Scientist: The target is dynein light chain Tctex-type 1 from Ditrysia: MAAASSTAAAQQAAEEDDDDVTFNVEDVQKIVRDNIELCLGGNTYSHSRCAQWISNITDKTLTRLNKLNKPFKYIMRITITQKNGAGIHTAASYYWDIATDGSCTVRWENKYMYCIVNIWGLALQL

The starting minibinder is: MSFIFYSKEDFNEEELDESVKKILEELIKEMIELVKNYPDTVTSLYFQGDGKSKVFEELSKEE

This is the structural model for those sequences.
């Protein structure tokens, strides 16, 4: 069998990694989770404040995503819902099917609310 | 119930790639259904850019 994996790793390090159009889910999830916590972590659900919270999460997340310098066009969906039972949050996540490559979902909660963020990275033509 | 759409510039269907249009349309359908079932929910959709854009807000339909 070809044992190229060790050698391929050395070659890939010389050429950078192979994530030219790869959407790194772990990096994006951490960025998103940190920003959700920063914006929502100390709050109870307030329907009237959600627009401001969403705007803040969106701006902070895009700033950090743009620092990744990936050739992506981003689509981001943020949903905040008052906590009414964990099962409802799970059902909502099921309805929001993420079927395309270069996407991830972050589910976050505190005692009062859920926040679900879906992010799609659509590759730009470079 | 609110639906917020962010765009870096005025939203213009003519500027959108067809595959992006399909994605946005499917997402919007899902979002409308979600807010119909969960009235204490706010959802938003952002497309491309740095977030310097109009905020679009749509209420769930009421019969």
């Amino acid at each position: 069998m070809a044992a190229a994996s060790s050698t391929a790793a050395a070659q890939q390090a010389a050429e950078e990694d192979d994530d030219d159009v790869t959407f790194n889910v772990e990096d994006v999830q951490k960025i998103v989770r940190d920003n959700i916590e920063l914006c929502l972590g100390g709050n109870t659900y307030s329907h009237s404040r959600c627009a401001q919270w969403i705007s803040n999460i969106t701006d902070k997340t895009l700033t950090r995503l743009n620092k990744l310098n990936k050739p992506f066009k981003y689509i981001m969906r943020i949903t905040i819902t008052q906590k009414n039972g964990a099962g409802i949050h799970t059902a909502a996540s099921y309805y929001w099917d993420i079927a395309t490559d270069g996407s991830c979902t972050v589910r976050w909660e505190n005692k009062y609310m859920y926040c679900i963020v879906n992010i799609w990275g659509l590759a730009l033509q470079l | 119930m609110s639906f917020i759409f962010y765009s870096k510039e005025d939203f213009n269907e003519e500027e959108l790639d067809e595959s992006v249009k399909k994605i946005l349309e499917e997402l919007i359908k899902e979002m409308i259904e979600l807010v119909k079932n969960y009235p204490d929910t706010v959802t938003s959709l952002y497309f491309q850019g740095d977030g310097k854009s109009k905020v679009f807000e749509e209420l769930s339909k009421e019969e």

Colleague: All structures and binding changes here are computed by a structure prediction model, not measured.

Scientist: Is Y46F a predicted upgrade over the starting design?

Colleague: Yes, and it becomes the template. Like Tyr46, Phe46 packs on the target's Thr58 and Leu62 and pairs its backbone with Met76, but it also packs against Met76. Dropping the hydroxyl probably suits this largely nonpolar patch, although the binder's N-terminus loses contacts.

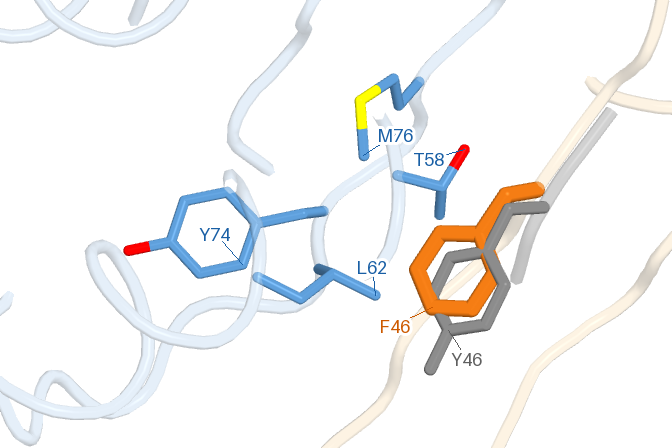
Y46F, with the old side chain gray, the new one orange and the target's Thr58, Leu62, Tyr74 and Met76 blue. The close-ups each come from a single predicted structure, whose polar contacts are dashed; some don't hold up in repeat predictions, and the text doesn't count them.

Scientist: Is Q48L predicted to strengthen or weaken binding?

Colleague: To weaken it greatly, leaving no reliable bound structure. Gln48 hydrogen-bonds to the target's Asn66 and pairs with Tyr74. Leucine cannot make that side-chain bond, which may anchor this end of the binder's strand.

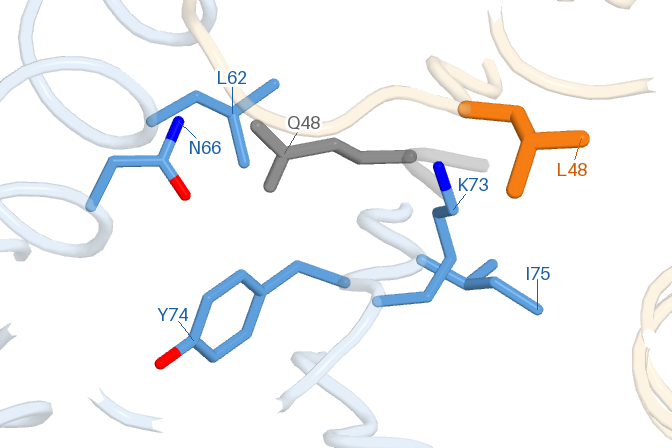
Q48L beside the target's Leu62, Asn66 and Tyr74.

Scientist: True or false: V20T is predicted to bind less tightly than the template.

Colleague: True. Both valine and threonine pack on the target's Leu122. They are similar in shape, so the likely cost is a hydroxyl against a hydrophobic surface.

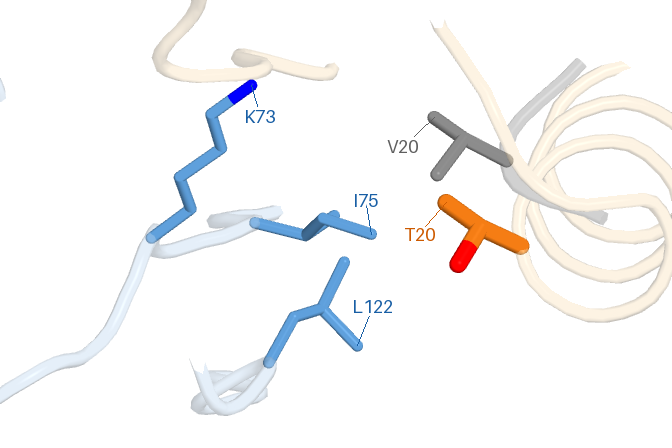
V20T near the target's Ile75 and Leu122.

Scientist: With S60D, would the modelled binder hold on more firmly?

Colleague: No, less firmly. Ser60 only grazes the target's His47, and Asp60 makes no lasting contact. So small a difference doesn't explain the drop.

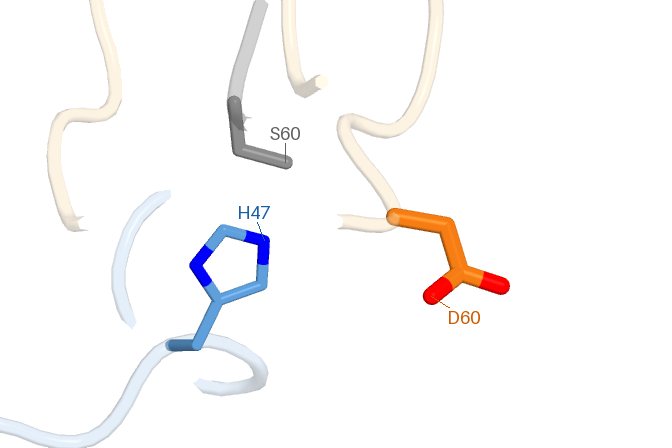
S60D near the target's His47, with the old binder laid onto the new pose.

Scientist: Is L16I+E26K+T41N a predicted upgrade?

Colleague: No, it's a large downgrade, and the complex becomes uncertain. In the template, Leu16 has no steady contact, Glu26 packs on the target's Trp96, and Thr41 hydrogen-bonds to Thr81. Disturbing either contact could matter, but the changes can't be separated.

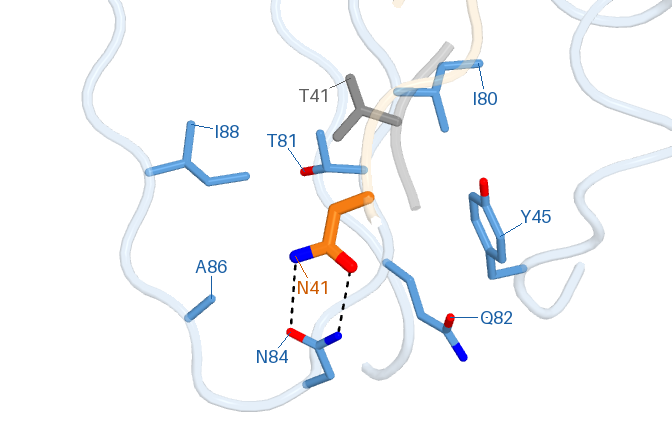
T41N beside the target's Ile80, Thr81 and Gln82.

Scientist: Does Y38F strengthen or weaken predicted binding?

Colleague: It weakens it. Tyr38 brushes the target's loop around His89, whereas Phe38 packs on Ala91. The binder's nearby Asp40 loses its hold on the target's Tyr45, so the hydroxyl may help position this binder loop.

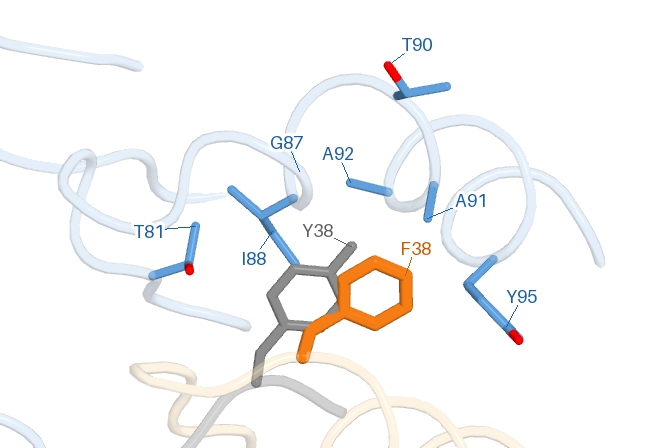
Y38F near the target's Thr81, Thr90 and Ala91.

Scientist: True or false: L16I+M31I+P39K should bind less tightly in the model.

Colleague: True, far less, with no dependable pose. Met31 packs on the target's Arg77, while Pro39 skims His47 and Leu16 contributes little contact. A branched isoleucine might not match methionine's reach, or the loop might need proline's rigidity.

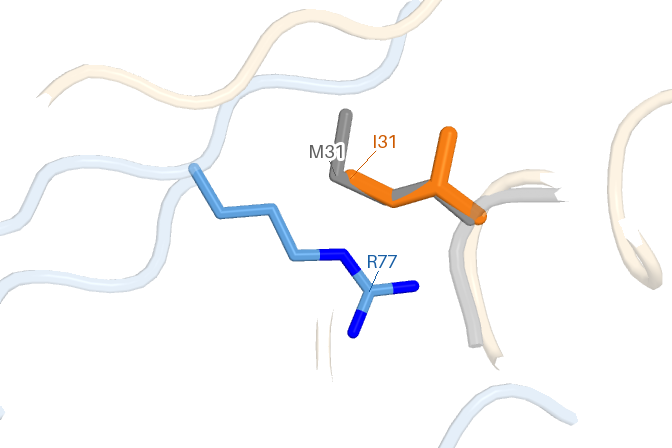
M31I beside the target's Arg77.

Scientist: Would L34I+N37Y+L45V be expected to grip more firmly?

Colleague: No, less firmly. Leu34 packs on the target's Thr79 and Tyr94, and Leu45 on Arg77. Ile34 loses those contacts, Val45 hardly reaches, and position 37 stays out of contact. Looser packing is a plausible cause.

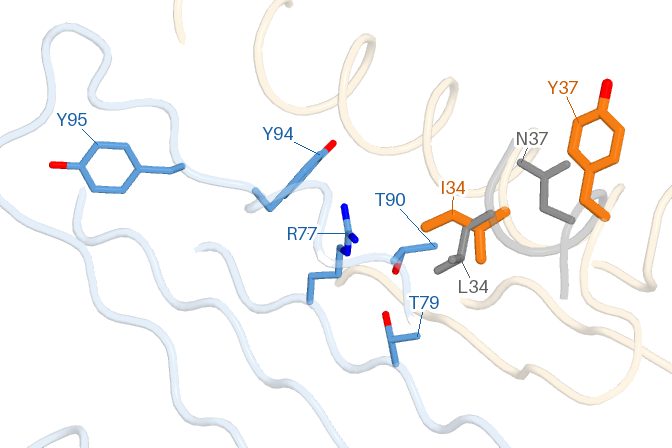
L34I+N37Y near the target's Thr79 and Tyr94.

Scientist: Is E15H+T41I+L45I an upgrade in the predictions?

Colleague: No, a steep downgrade. Ile41 trades threonine's hydrogen bond to the target's Thr81 for packing on Ala91, Ile45 shifts from Arg77 to Ile75, and His15 loses a marginal contact. The binder's Asp40 also loses its backbone pairing with the target's Gln82, suggesting that this end of the strand frays.

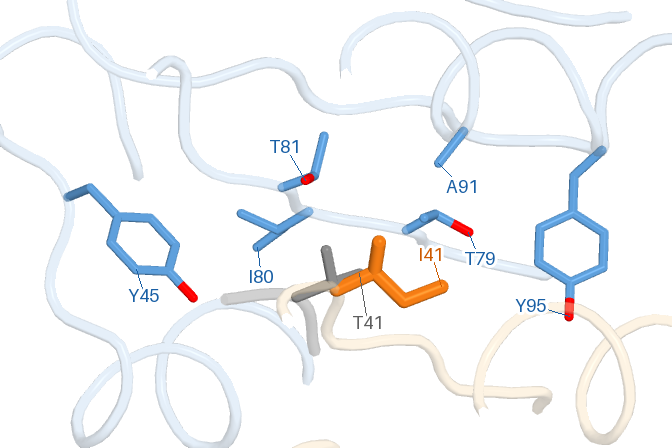
T41I near the target's Thr81 and Ala91.

Scientist: Is F11D+L16W+P39H predicted to strengthen or weaken binding?

Colleague: To weaken it. Trp16 gains packing on the target's Lys73, position 11 remains out of contact, and His39 loses proline's faint touch on His47. The contacts don't account for the decline.

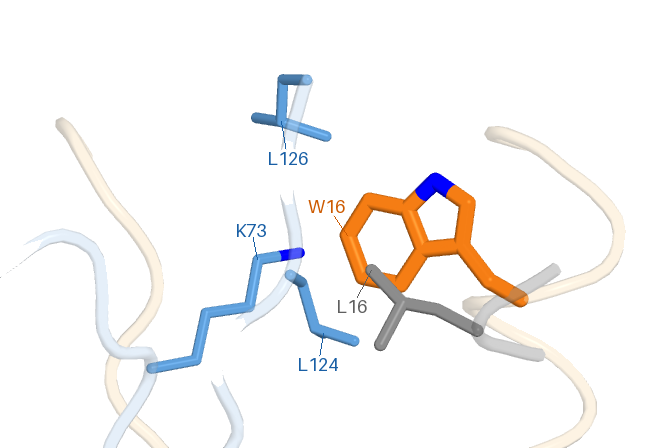
L16W near the target's Lys73, Leu124 and Leu126.

Scientist: True or false: S19K+L27N+D40N has weaker predicted binding than the template.

Colleague: False; it is stronger, and this becomes the template. Lys19 forms a salt bridge with the target's Asp101, where serine had no contact. Asn27 gives up leucine's packing on Ile98, keeps Trp120 and hydrogen-bonds to Arg77. Asn40 keeps aspartate's contacts and adds a hydrogen bond to Gln82. Each finds a polar partner, so any of them could contribute.

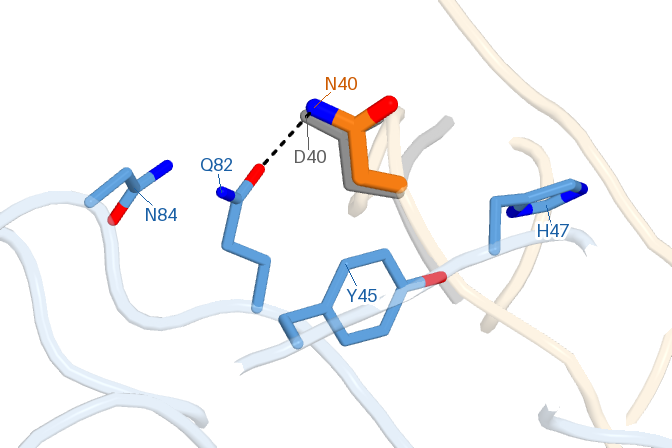
D40N beside the target's Tyr45 and Gln82.

Scientist: Would E30K+L34M+S44D give a firmer predicted hold?

Colleague: No, a much weaker one, without a trustworthy pose. In the template, Glu30 lies near the target's Arg77, Leu34 packs on Thr79, and Ser44 sits against Ile54 while pairing with Ile78. Lysine could repel the arginine, and aspartate could bury a charge against Ile54.

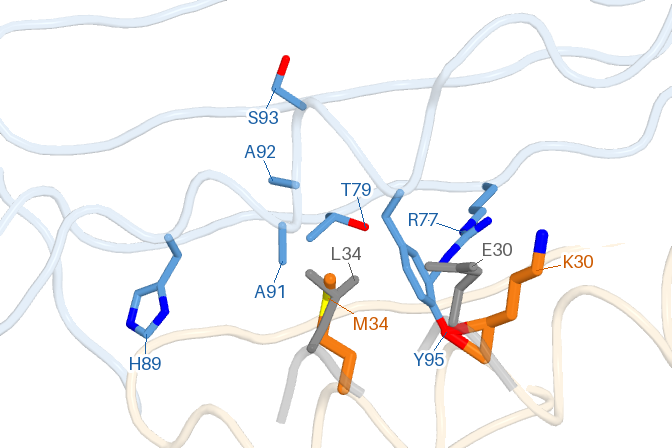
L34M+E30K near the target's Arg77, Thr79 and Ser93.

Scientist: Is V42Y a predicted upgrade?

Colleague: No, it's a sideways move, so the template stays. Tyr42 keeps valine's packing on the target's Cys50 and Ile54 and its backbone pairing with Ile80, and adds Ala51. There seems to be room for a ring, with no clear benefit by itself.

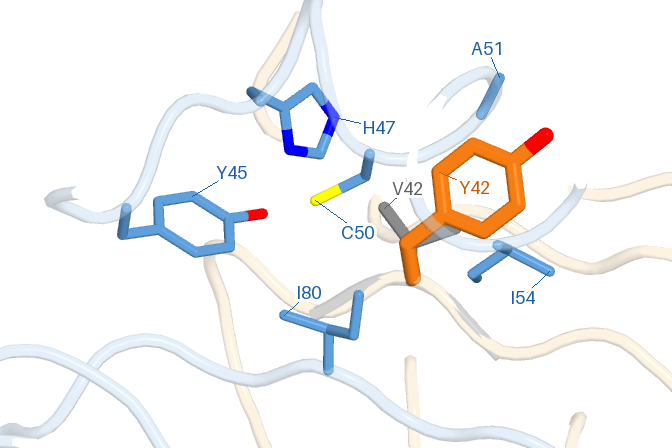
V42Y beside the target's Cys50, Ala51 and Ile54.

Scientist: Does V20N+Y38R+F46A strengthen or weaken binding in the model?

Colleague: It weakens it sharply. Ala46 keeps the backbone pairing but loses phenylalanine's packing on the target's Leu62 and Met76, probably leaving a gap. Arg38 swaps tyrosine's contacts with Ile88 and His89 for Thr90, and Asn20 puts a polar group on Leu122. The salt bridge from the binder's Lys19 also disappears.

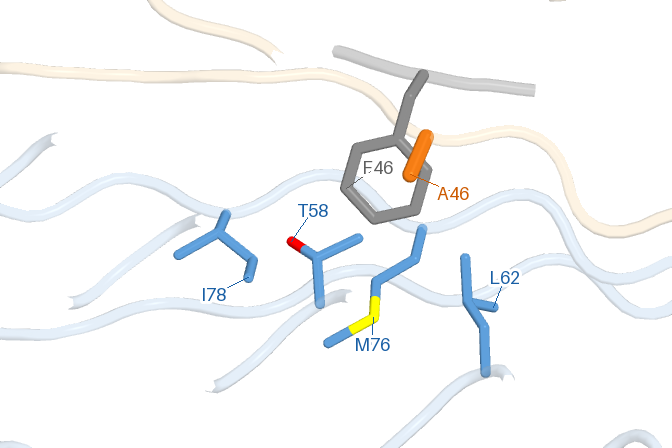
F46A near the target's Thr58, Leu62 and Met76.

Scientist: True or false: K22E+L34I+K61N is expected to bind less tightly.

Colleague: False; it is roughly equal, and isn't kept. Position 22 stays out of contact, position 61 still grazes the target's His47, and Ile34 packs less on Thr79 than leucine does. That packing may be dispensable here.

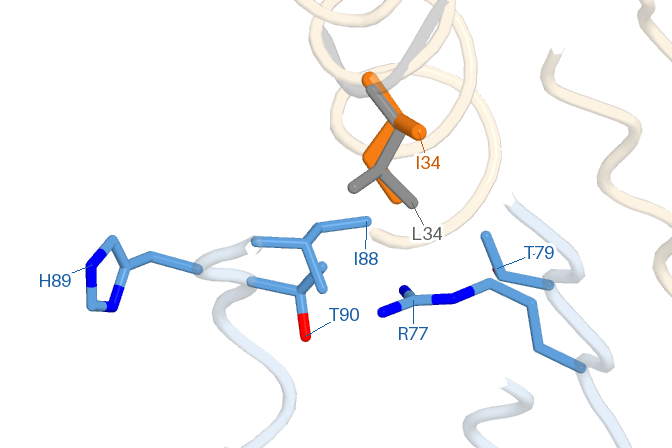
L34I near the target's Arg77 and Thr79.

Scientist: With V42Y+K52I+K61N, would the binder be predicted to hold on more firmly?

Colleague: Yes, and it becomes the template. Tyr42 again adds the target's Ala51, and Asn61 drifts off His47. Ile52 packs on Leu62, where lysine had no contact, while the binder's Phe46 shifts from Leu62 to Ile54. Since V42Y alone is neutral, the new hydrophobic contact at 52 is an attractive explanation, but it is never tested alone.

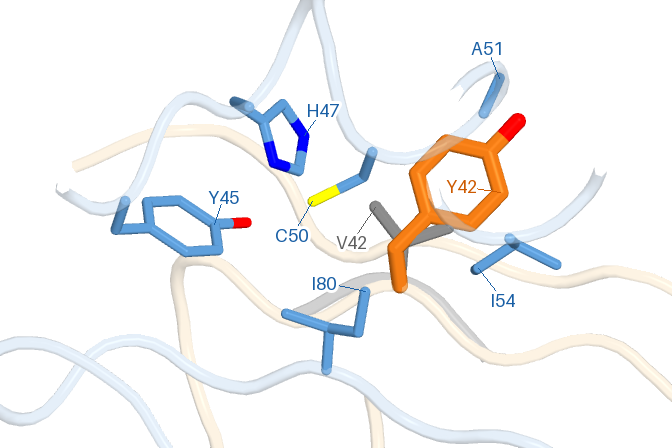
V42Y with the target's His47, Cys50, Ala51 and Ile54.

Scientist: Is V20N+N27M+E30F a predicted upgrade?

Colleague: No, a severe downgrade, with no convincing complex. In the template, Val20 packs on the target's Leu124, Asn27 hydrogen-bonds to Arg77, and Glu30 binds both Arg77 and Ser93. The changes put a polar group on a greasy patch and nonpolar groups at a charged one, and either mismatch could hurt.

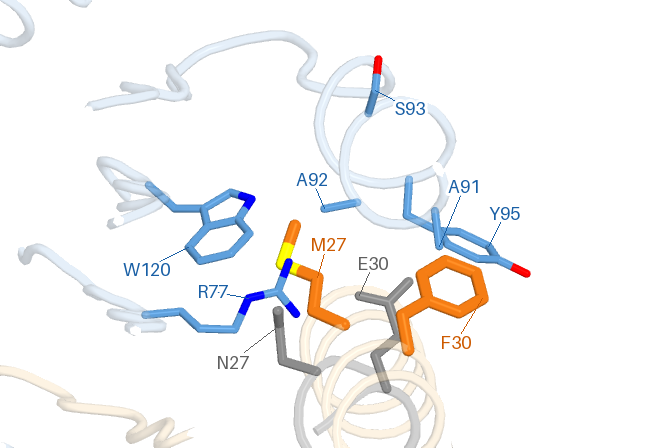
E30F+N27M near the target's Arg77, Ser93 and Trp120.

Scientist: Is E30N+Y38Q+T43W predicted to strengthen or weaken binding?

Colleague: To weaken it. Asn30 loses glutamate's bonds to the target's Arg77 and Ser93, and Gln38 moves from Ile88 and His89 to Thr81 and Tyr94. Trp43 packs on Arg77 and Thr79 but lacks threonine's hydrogen bonds to Ile78 and Thr79. The new packing apparently fails to replace the polar contacts.

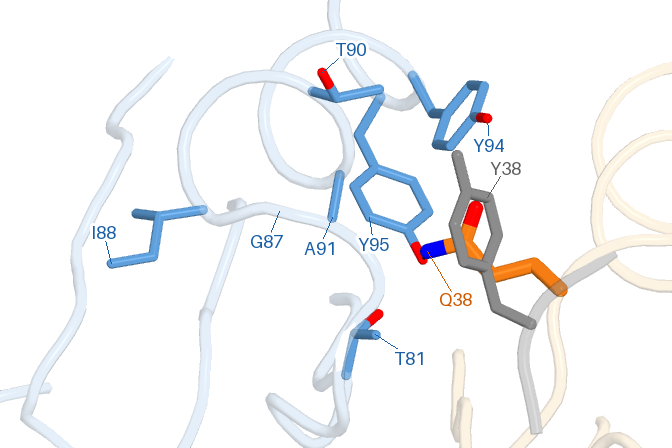
Y38Q near the target's Thr81, Ile88 and Tyr94.

Scientist: True or false: K19E+E30D+F47L is predicted to bind less tightly.

Colleague: True. Glu19 loses lysine's salt bridge to the target's Asp101 and may be repelled by it. The shorter Asp30 keeps Arg77 but misses Ser93, and Leu47 keeps Ile75 but loses phenylalanine's packing on Lys73. The blame may be shared.

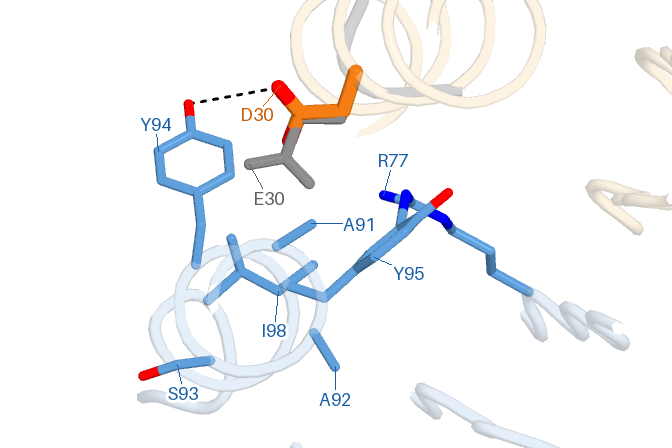
E30D near the target's Arg77 and Ser93.

Scientist: Which design comes out best overall?

Colleague: The one carrying S19K+L27N+D40N+V42Y+Y46F+K52I+K61N. It has a confidently modelled interface and far better predicted binding than the start.

Its sequence is: MSFIFYSKEDFNEEELDEKVKKILEENIKEMIELVKNYPNTYTSLFFQGDGISKVFEELSNEE

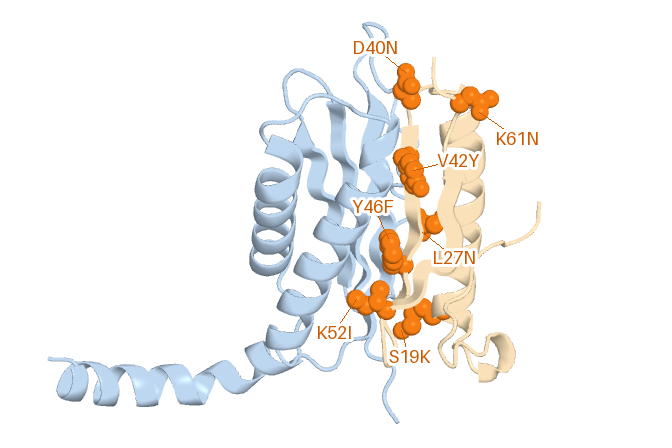
The final complex, with the target pale blue, the binder pale orange and side chains that differ from the start as orange spheres.

Scientist: What does this target want from a binder?

Colleague: The predictions favor a binder strand, around residues 40 to 48, that pairs with the target's backbone from Gln82 to Tyr74. It does best with phenylalanine at 46 and glutamine at 48, facing the target's Asn66, and single changes support both choices. Position 42 accepts valine or tyrosine. Changes made in groups suggest keeping threonines at 41 and 43 for hydrogen bonding, with asparagine at 40 and a hydrophobic residue at 52.

On the binder's helix, they favor nonpolar residues at 20, 23 and 24, over the target's Ile75, Trp120, Leu122 and Leu124. Less certainly, they favor lysine at 19 for the target's Asp101, and asparagine at 27 and glutamate at 30 for its Arg77. Avoid polar residues at binder position 20 and losing Tyr38's hydroxyl or Gln48's amide, and be wary of shrinking Phe46, burying a charge at 44 or reversing the charges at 19 and 30.